Reading the interface between a minibinder and a Burkholderia UspA domain

The target is a UspA domain protein from Burkholderia, a member of the universal stress protein family. Its binding site combines an exposed strand edge near the C-terminus with flanking helices and loops, where hydrophobic patches lie among charged residues.

Target sequence: MYQRILVALDGSHSARLALDEAISLARHSGGRVIATCVVSDALRPASVDNGDVDQRDSSGLDAKNAATAISDAEAAFRRSGVRGIARTIDACGAGISDVLARAAAECDADLIVMGTHGRRGLRRALLGSVVEALVRIADRPVLVVREGPGAGADLS

Starting minibinder, 66 residues: NVVHQEPDRIVFRIPLPGEHEGEDYLIYPLKPPGLKEPVSEREHRRRVRRARRYAREMHRLLKAVE

Structure prediction before any mutation:
Amino acid sequence: MYQRILVALDGSHSARLALDEAISLARHSGGRVIATCVVSDALRPASVDNGDVDQRDSSGLDAKNAATAISDAEAAFRRSGVRGIARTIDACGAGISDVLARAAAECDADLIVMGTHGRRGLRRALLGSVVEALVRIADRPVLVVREGPGAGADLS
Amino acid sequence: NVVHQEPDRIVFRIPLPGEHEGEDYLIYPLKPPGLKEPVSEREHRRRVRRARRYAREMHRLLKAVE
Repeated sequence: MYQRILVALDGSHSARLALDEAISLARHSGGRVIATCVVSDALRPASVDNGDVDQRDSSGLDAKNAATAISDAEAAFRRSGVRGIARTIDACGAGISDVLARAAAECDADLIVMGTHGRRGLRRALLGSVVEALVRIADRPVLVVREGPGAGADLS
Repeated sequence: NVVHQEPDRIVFRIPLPGEHEGEDYLIYPLKPPGLKEPVSEREHRRRVRRARRYAREMHRLLKAVE
């Protein structure tokens, strides 16, 4: 239980909270954390060079934001002493929820941890659209980390 | 605490201590995805019991960290 925890990173504050929660669980369980950032590589060669990476493509995070998310996760692993890796996965046009579900299966994760809302920050639903889609196809528990109303309202 | 329960999943709220008043929601599957038939009532109850134990352990571990 809690031996191989997959965390979805997307550069949002809620994803950082999700990472912290996963580290807390793994520290007590003796498990490890696999921090995974889904990126859109289909547009990288041209769009990255032109600075128009992901405005119309909702399949993943751009390369700069992915690198920041990876670096932050690696620092968090160092500070906590928890065994962990941080990596990117190219969506290659697939939906983020499909990529995460497959990644969790491939690394034999027993838990998926993610923030409630990605970079878009829409709060009308209890769960974000990626979370709703993932729950429909996931065969393992999903922990959704939600910001409190004050934190989400004041922090961006 | 159980937030809601459906035939295919159960949702727990995991309250977190701290300044931000954050909350976790654990969504635990009660049957395999893509399975069209419902699981047996005995298997369903067994999965519900497992889900409750899983959520309780998670809450205990997260509470103990801080």

The binder's third strand pairs with the target's backbone at Val142, Val144 and Arg146, while its helix lies against target Met1, Tyr2, Leu25 and His28. All structures and binding outcomes here are computed, not measured. Each mutant is compared with the baseline, the best design so far.

How does the I27Y, A64D mutant stack up against the starting design? Predicted binding is roughly level. On the pairing strand, binder Tyr27 keeps isoleucine's contact with target Val135 and backbone hydrogen bond to Val142, and also reaches Val144, to no evident benefit. Helix position 64 only grazes target His28 either way.

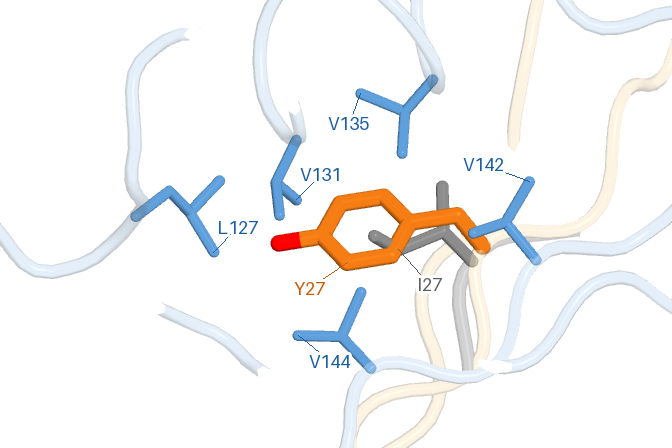
I27Y, with the old side chain gray, the new one orange, and target residues including Val135, Val142 and Val144 blue. Each close-up shows one of several predicted models, with close polar atoms joined by dashes; some don't hold up in repeat predictions, and the text doesn't count them.

Do R9F and G22K hurt predicted binding? No, they help, and this mutant becomes the baseline. Binder Gly22 hardly met the target, whereas Lys22 forms a salt bridge with target Glu21. On the binder's second strand, Phe9 replaces arginine against target Val135, a more natural partner for a hydrophobic ring. Either change could outweigh the hydrogen bonds lost at binder Tyr54 and Met58.

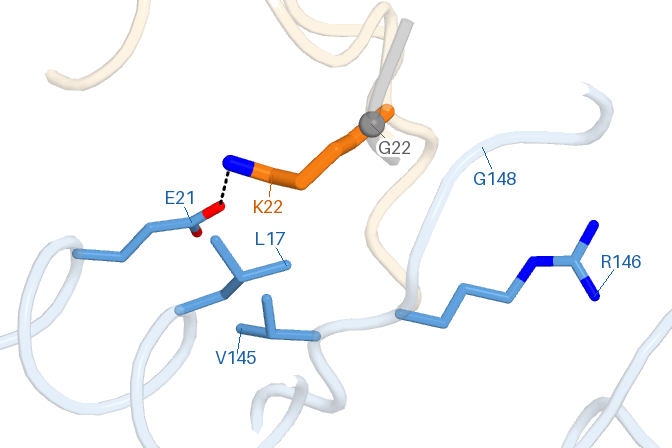
G22K beside target Leu17, Glu21, Val145 and Arg146.

Is the D24F, I27A mutant likely to gain or lose affinity? It is predicted to gain, and both mutations carry forward. Binder Asp24 held a negative charge near target Glu21 while touching Val145; Phe24 rests against both and Leu143, plausibly trading repulsion for packing. Binder Ala27 gives up contact with target Leu127 but keeps Val135 and the backbone bond to Val142. Binder Glu6 and Asp8 also gain salt bridges to target Arg136.

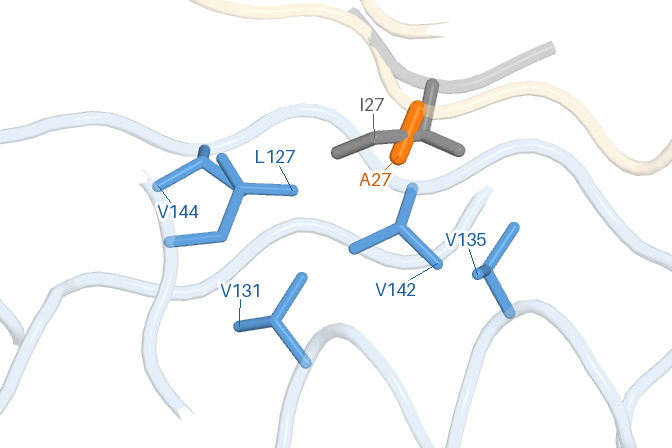
I27A among target Leu127, Val135 and Val142.

Should the Y54A, E66R mutant be expected to keep, gain or lose binding? A gain is predicted, making it the new baseline. Binder Glu66 sat near target Glu21, so replacing it may relieve another repulsion, although Arg66 makes no lasting contact. In the helix, Ala54 abandons tyrosine's contacts with target Tyr2 and Pro141, while binder Leu26 and Leu61 settle against target Leu143 and Met1, respectively. Neither mutation can be credited alone.

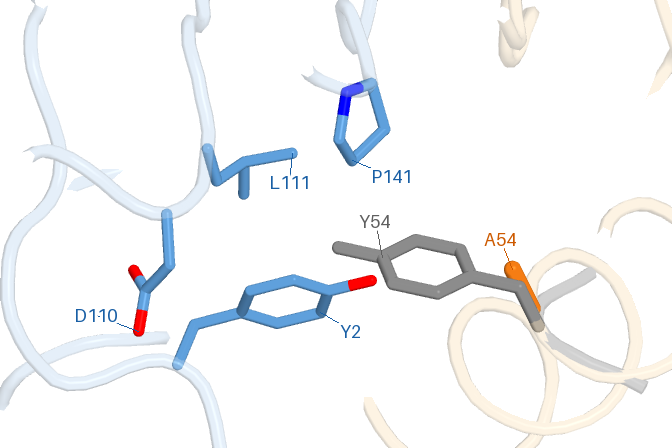
Y54A near target Tyr2, Asp110, Leu111 and Pro141.

Is it correct to say that the A27R, Y28R mutant outperforms the baseline in modelled binding? No, it falls far behind. Binder Arg27 forms a salt bridge with target Asp139 but loses the Val135 contact and the backbone bond to Val142. Arg28 loses tyrosine's hold on target Pro141, and binder Phe9 leaves target Glu132 and Val135. The new charge pair seems poor compensation for disrupted strand pairing and hydrophobic packing.

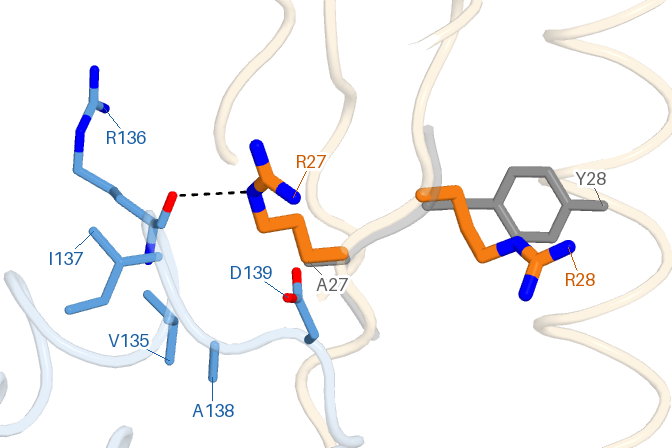
A27R and Y28R near target Val135, Arg136 and Asp139, with the old binder laid onto the new pose.

Where does the Y25D, E57K mutant stand against the baseline? Predicted binding is about even, so the baseline stays. Binder Asp25 retains the backbone bond to target Val144 and exchanges tyrosine's contacts with Leu126 and Leu127 for a salt bridge to Arg146. That attraction may be offset by the lost packing and by binder Arg13 now lying near the same arginine. Helix position 57 loosens its contact with target Met1.

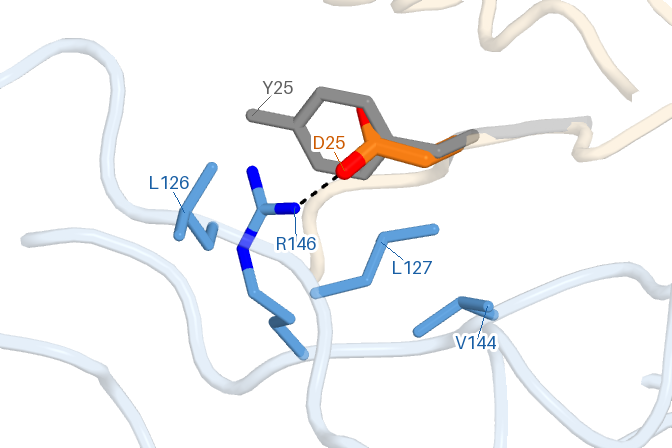
Y25D with target Leu126, Leu127, Val144 and Arg146.

Do E57K and A64Y weaken computed binding? No, it is essentially unchanged, and neither is kept. Here binder Lys57 lies against target Met1 as glutamate did, and Tyr64 makes fuller contact with target His28 than alanine. These helix positions appear tolerant, with little to gain from extra contact.

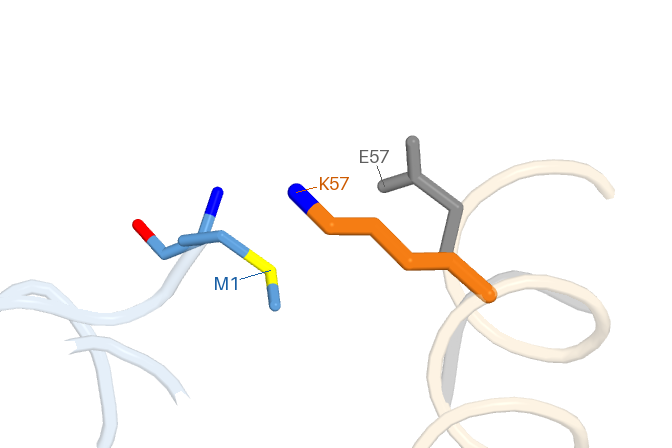
E57K next to target Met1.

Would the H20F, F24D mutant tend to gain or lose affinity? It is predicted to lose. Binder Asp24 again places a negative charge beside target Glu21, and the backbone bonds from binder Glu21 and Glu23 to target Gly148 and Arg146 disappear. Loop position 20 only brushes the target before and after, so renewed repulsion is the likelier cause, though it is not isolated.

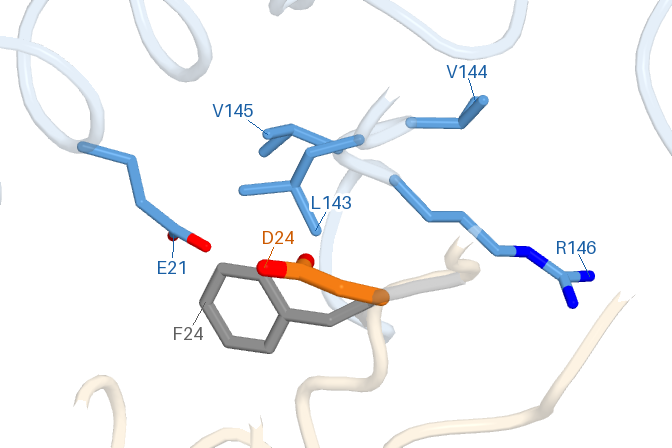
F24D beside target Glu21, Leu143, Val145 and Arg146.

Is the H20S, P29M mutant expected to keep, gain or lose binding? The prediction is a loss. Binder Pro29, at the end of the pairing strand, fits against target Val135, Asp139 and Arg140; methionine touches Arg136 and Asp139 instead. Binder Ser20 adds a backbone bond to target Gly150. The altered fit or the loss of histidine could matter, but the contacts do not settle which.

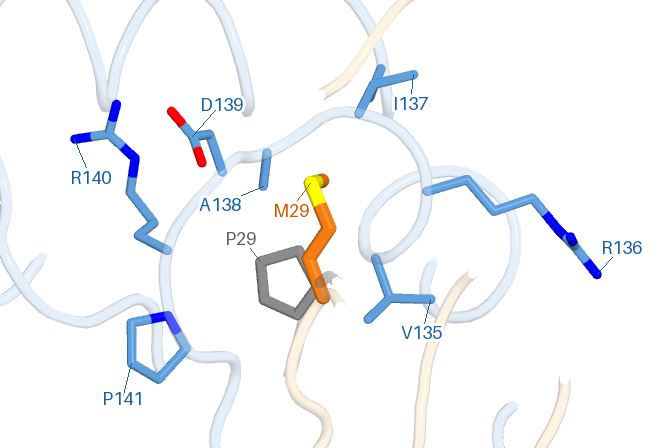
P29M along the target stretch from Val135 to Pro141.

Is it fair to say that the L26W, M58Y mutant beats the baseline in predicted binding? No, it does far worse. Binder Leu26 in the strand and Met58 in the helix both meet target Leu143. Trp26 spreads onto target Tyr2, Leu111 and Pro141, while Tyr58 gives up methionine's contacts with Tyr2 and Leu111 and reaches Leu25. Two bulky rings probably crowd a shared patch better suited to aliphatic side chains.

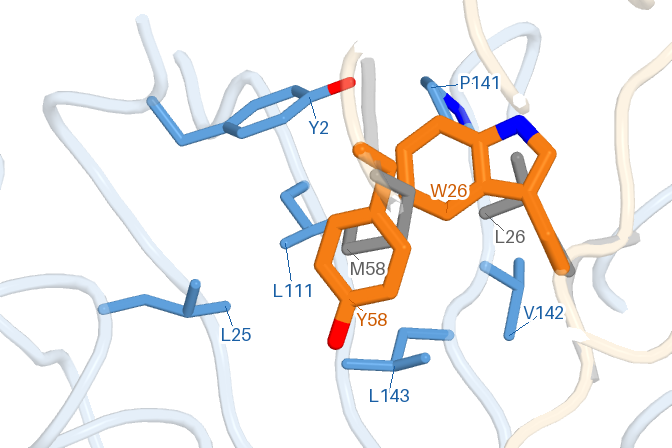
L26W and M58Y around target Tyr2, Leu25, Leu111 and Leu143.

How does the E21D, A27G mutant compare with the baseline? It is roughly level in modelled binding and is not adopted. In the binder's loop, Asp21 preserves the backbone bond to target Gly148. Gly27 loses contact with target Val135 yet still bonds to Val142, suggesting that the backbone matters more than the side chain here.

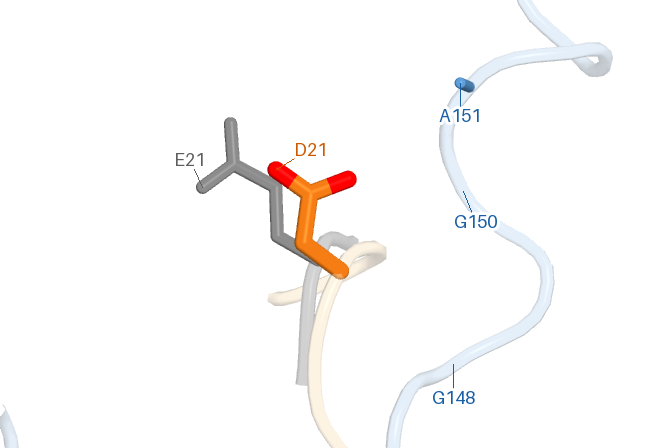
E21D near target Gly148, Gly150 and Ala151.

Do P29F and P33H harm predicted binding? No, it stays about the same, and the baseline stands. Binder Phe29 keeps target Asp139 and Arg140 but loses Val135. Loop residue His33 still touches target Ile137 and replaces proline's packing against Asp139 with a backbone hydrogen bond. Neither proline appears indispensable.

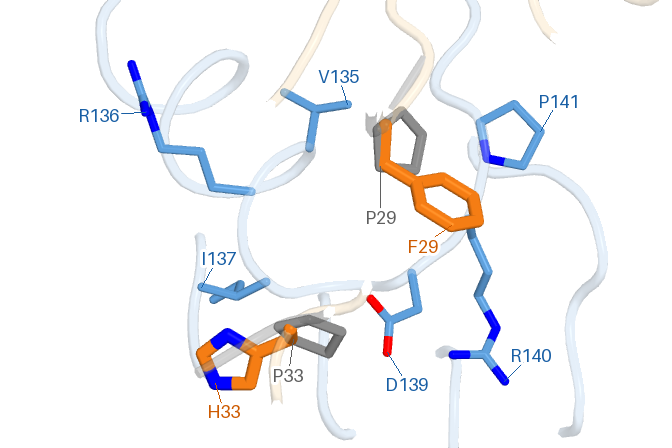
P29F and P33H with target Val135, Ile137, Asp139 and Arg140.

Is affinity likely to rise or fall in the E21D, Y25F mutant? Probably neither: predicted affinity holds, leaving the baseline in place. Binder Asp21 again keeps its backbone bond. Phe25 preserves the bond to target Val144 and the contacts with Leu126 and Leu127, adding one with Arg146, so tyrosine's hydroxyl seems to contribute little.

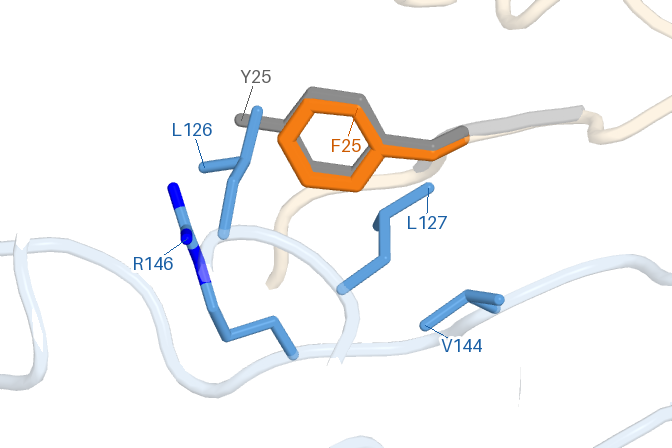
Y25F among target Leu126, Leu127, Val144 and Arg146.

Should we expect the F24L, L61F mutant to keep, gain or lose binding? It is expected to lose binding. Binder Leu24 touches target Glu21 and Val145 as phenylalanine did, perhaps covering them less well. In the helix, Phe61 keeps target Tyr2 but leaves Met1 for Leu25, His28 and Ser29. Either mutation could be responsible, and the contacts alone do not explain the decline.

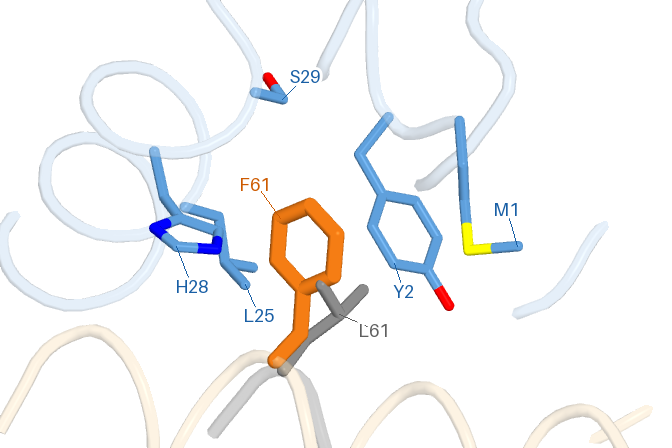
L61F beside target Met1, Tyr2, Leu25, His28 and Ser29.

Is it true that the M58D, L61F mutant outperforms the baseline in computed binding? No, it underperforms. Binder Asp58 hydrogen-bonds to target Tyr2 but loses methionine's contacts with Leu111 and Leu143, and a carboxylate is probably costly beside that hydrophobic patch. Binder Phe61 again reaches target Leu25, His28 and Ser29, this time retaining Met1, and may share the blame.

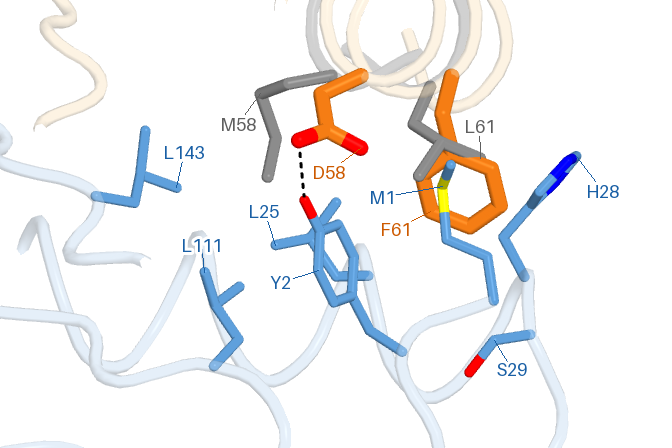
M58D and L61F with target Tyr2, Leu25, His28, Leu111 and Leu143.

How does the P33A, V65I mutant measure up to the baseline? Predicted binding is about equal, so neither mutation carries forward. Binder Ala33 stays against target Ile137 and makes a backbone hydrogen bond to Asp139. At the helix end, Ile65 adds target Leu25 to valine's contacts with Ser24 and His28, without evident reward.

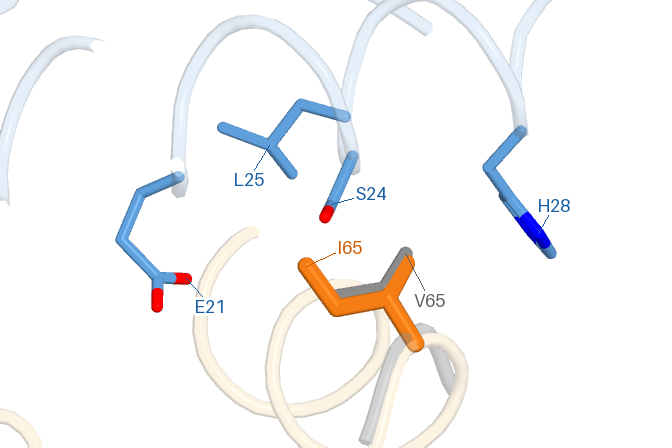
V65I near target Glu21, Ser24, Leu25 and His28.

The best design overall carries R9F, G22K, D24F, I27A, Y54A and E66R. It is predicted to bind far better than the start, with a confidently modelled interface.

Final sequence: NVVHQEPDFIVFRIPLPGEHEKEFYLAYPLKPPGLKEPVSEREHRRRVRRARRAAREMHRLLKAVR

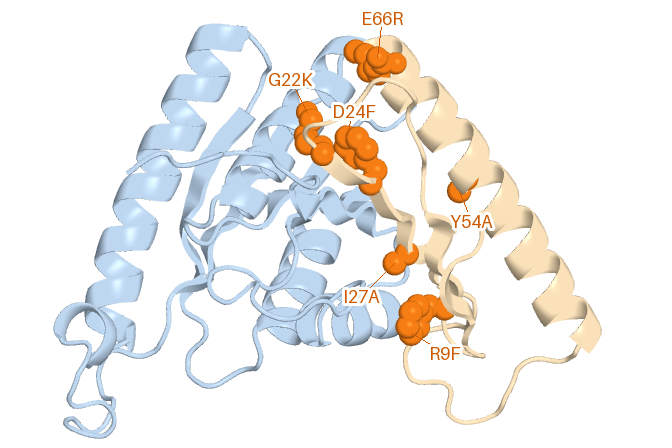
The whole final complex, with the target pale blue, the binder pale orange, and side chains that differ from the start as orange spheres.

The predictions favor a binder whose backbone pairs with the target's exposed edge, joining binder positions 21, 23, 25 and 27 to target Gly148, Arg146, Val144 and Val142. Side-chain preferences are inferences, since the mutations come in pairs. Around target Glu21, the favored binder has lysine at 22, phenylalanine at 24 and no acid at 66. Across the strand, binder Phe9 covers target Val135, while binder Glu6 and Asp8 pair with target Arg136. Alanine suffices at binder position 27, with Tyr28 against target Pro141.

For the hydrophobic patch around target Tyr2, Leu111 and Leu143, the predictions favor medium-sized aliphatic residues: binder Leu26, Met58 and Leu61. Binder positions 25, 33, 57, 64 and 65 accept the substitutions tried, whereas 29 gives mixed results and both mutants that replace His20 fall behind. The changes to avoid are acids near target Glu21, arginines together at binder positions 27 and 28, and bulky rings or a charge in that hydrophobic patch.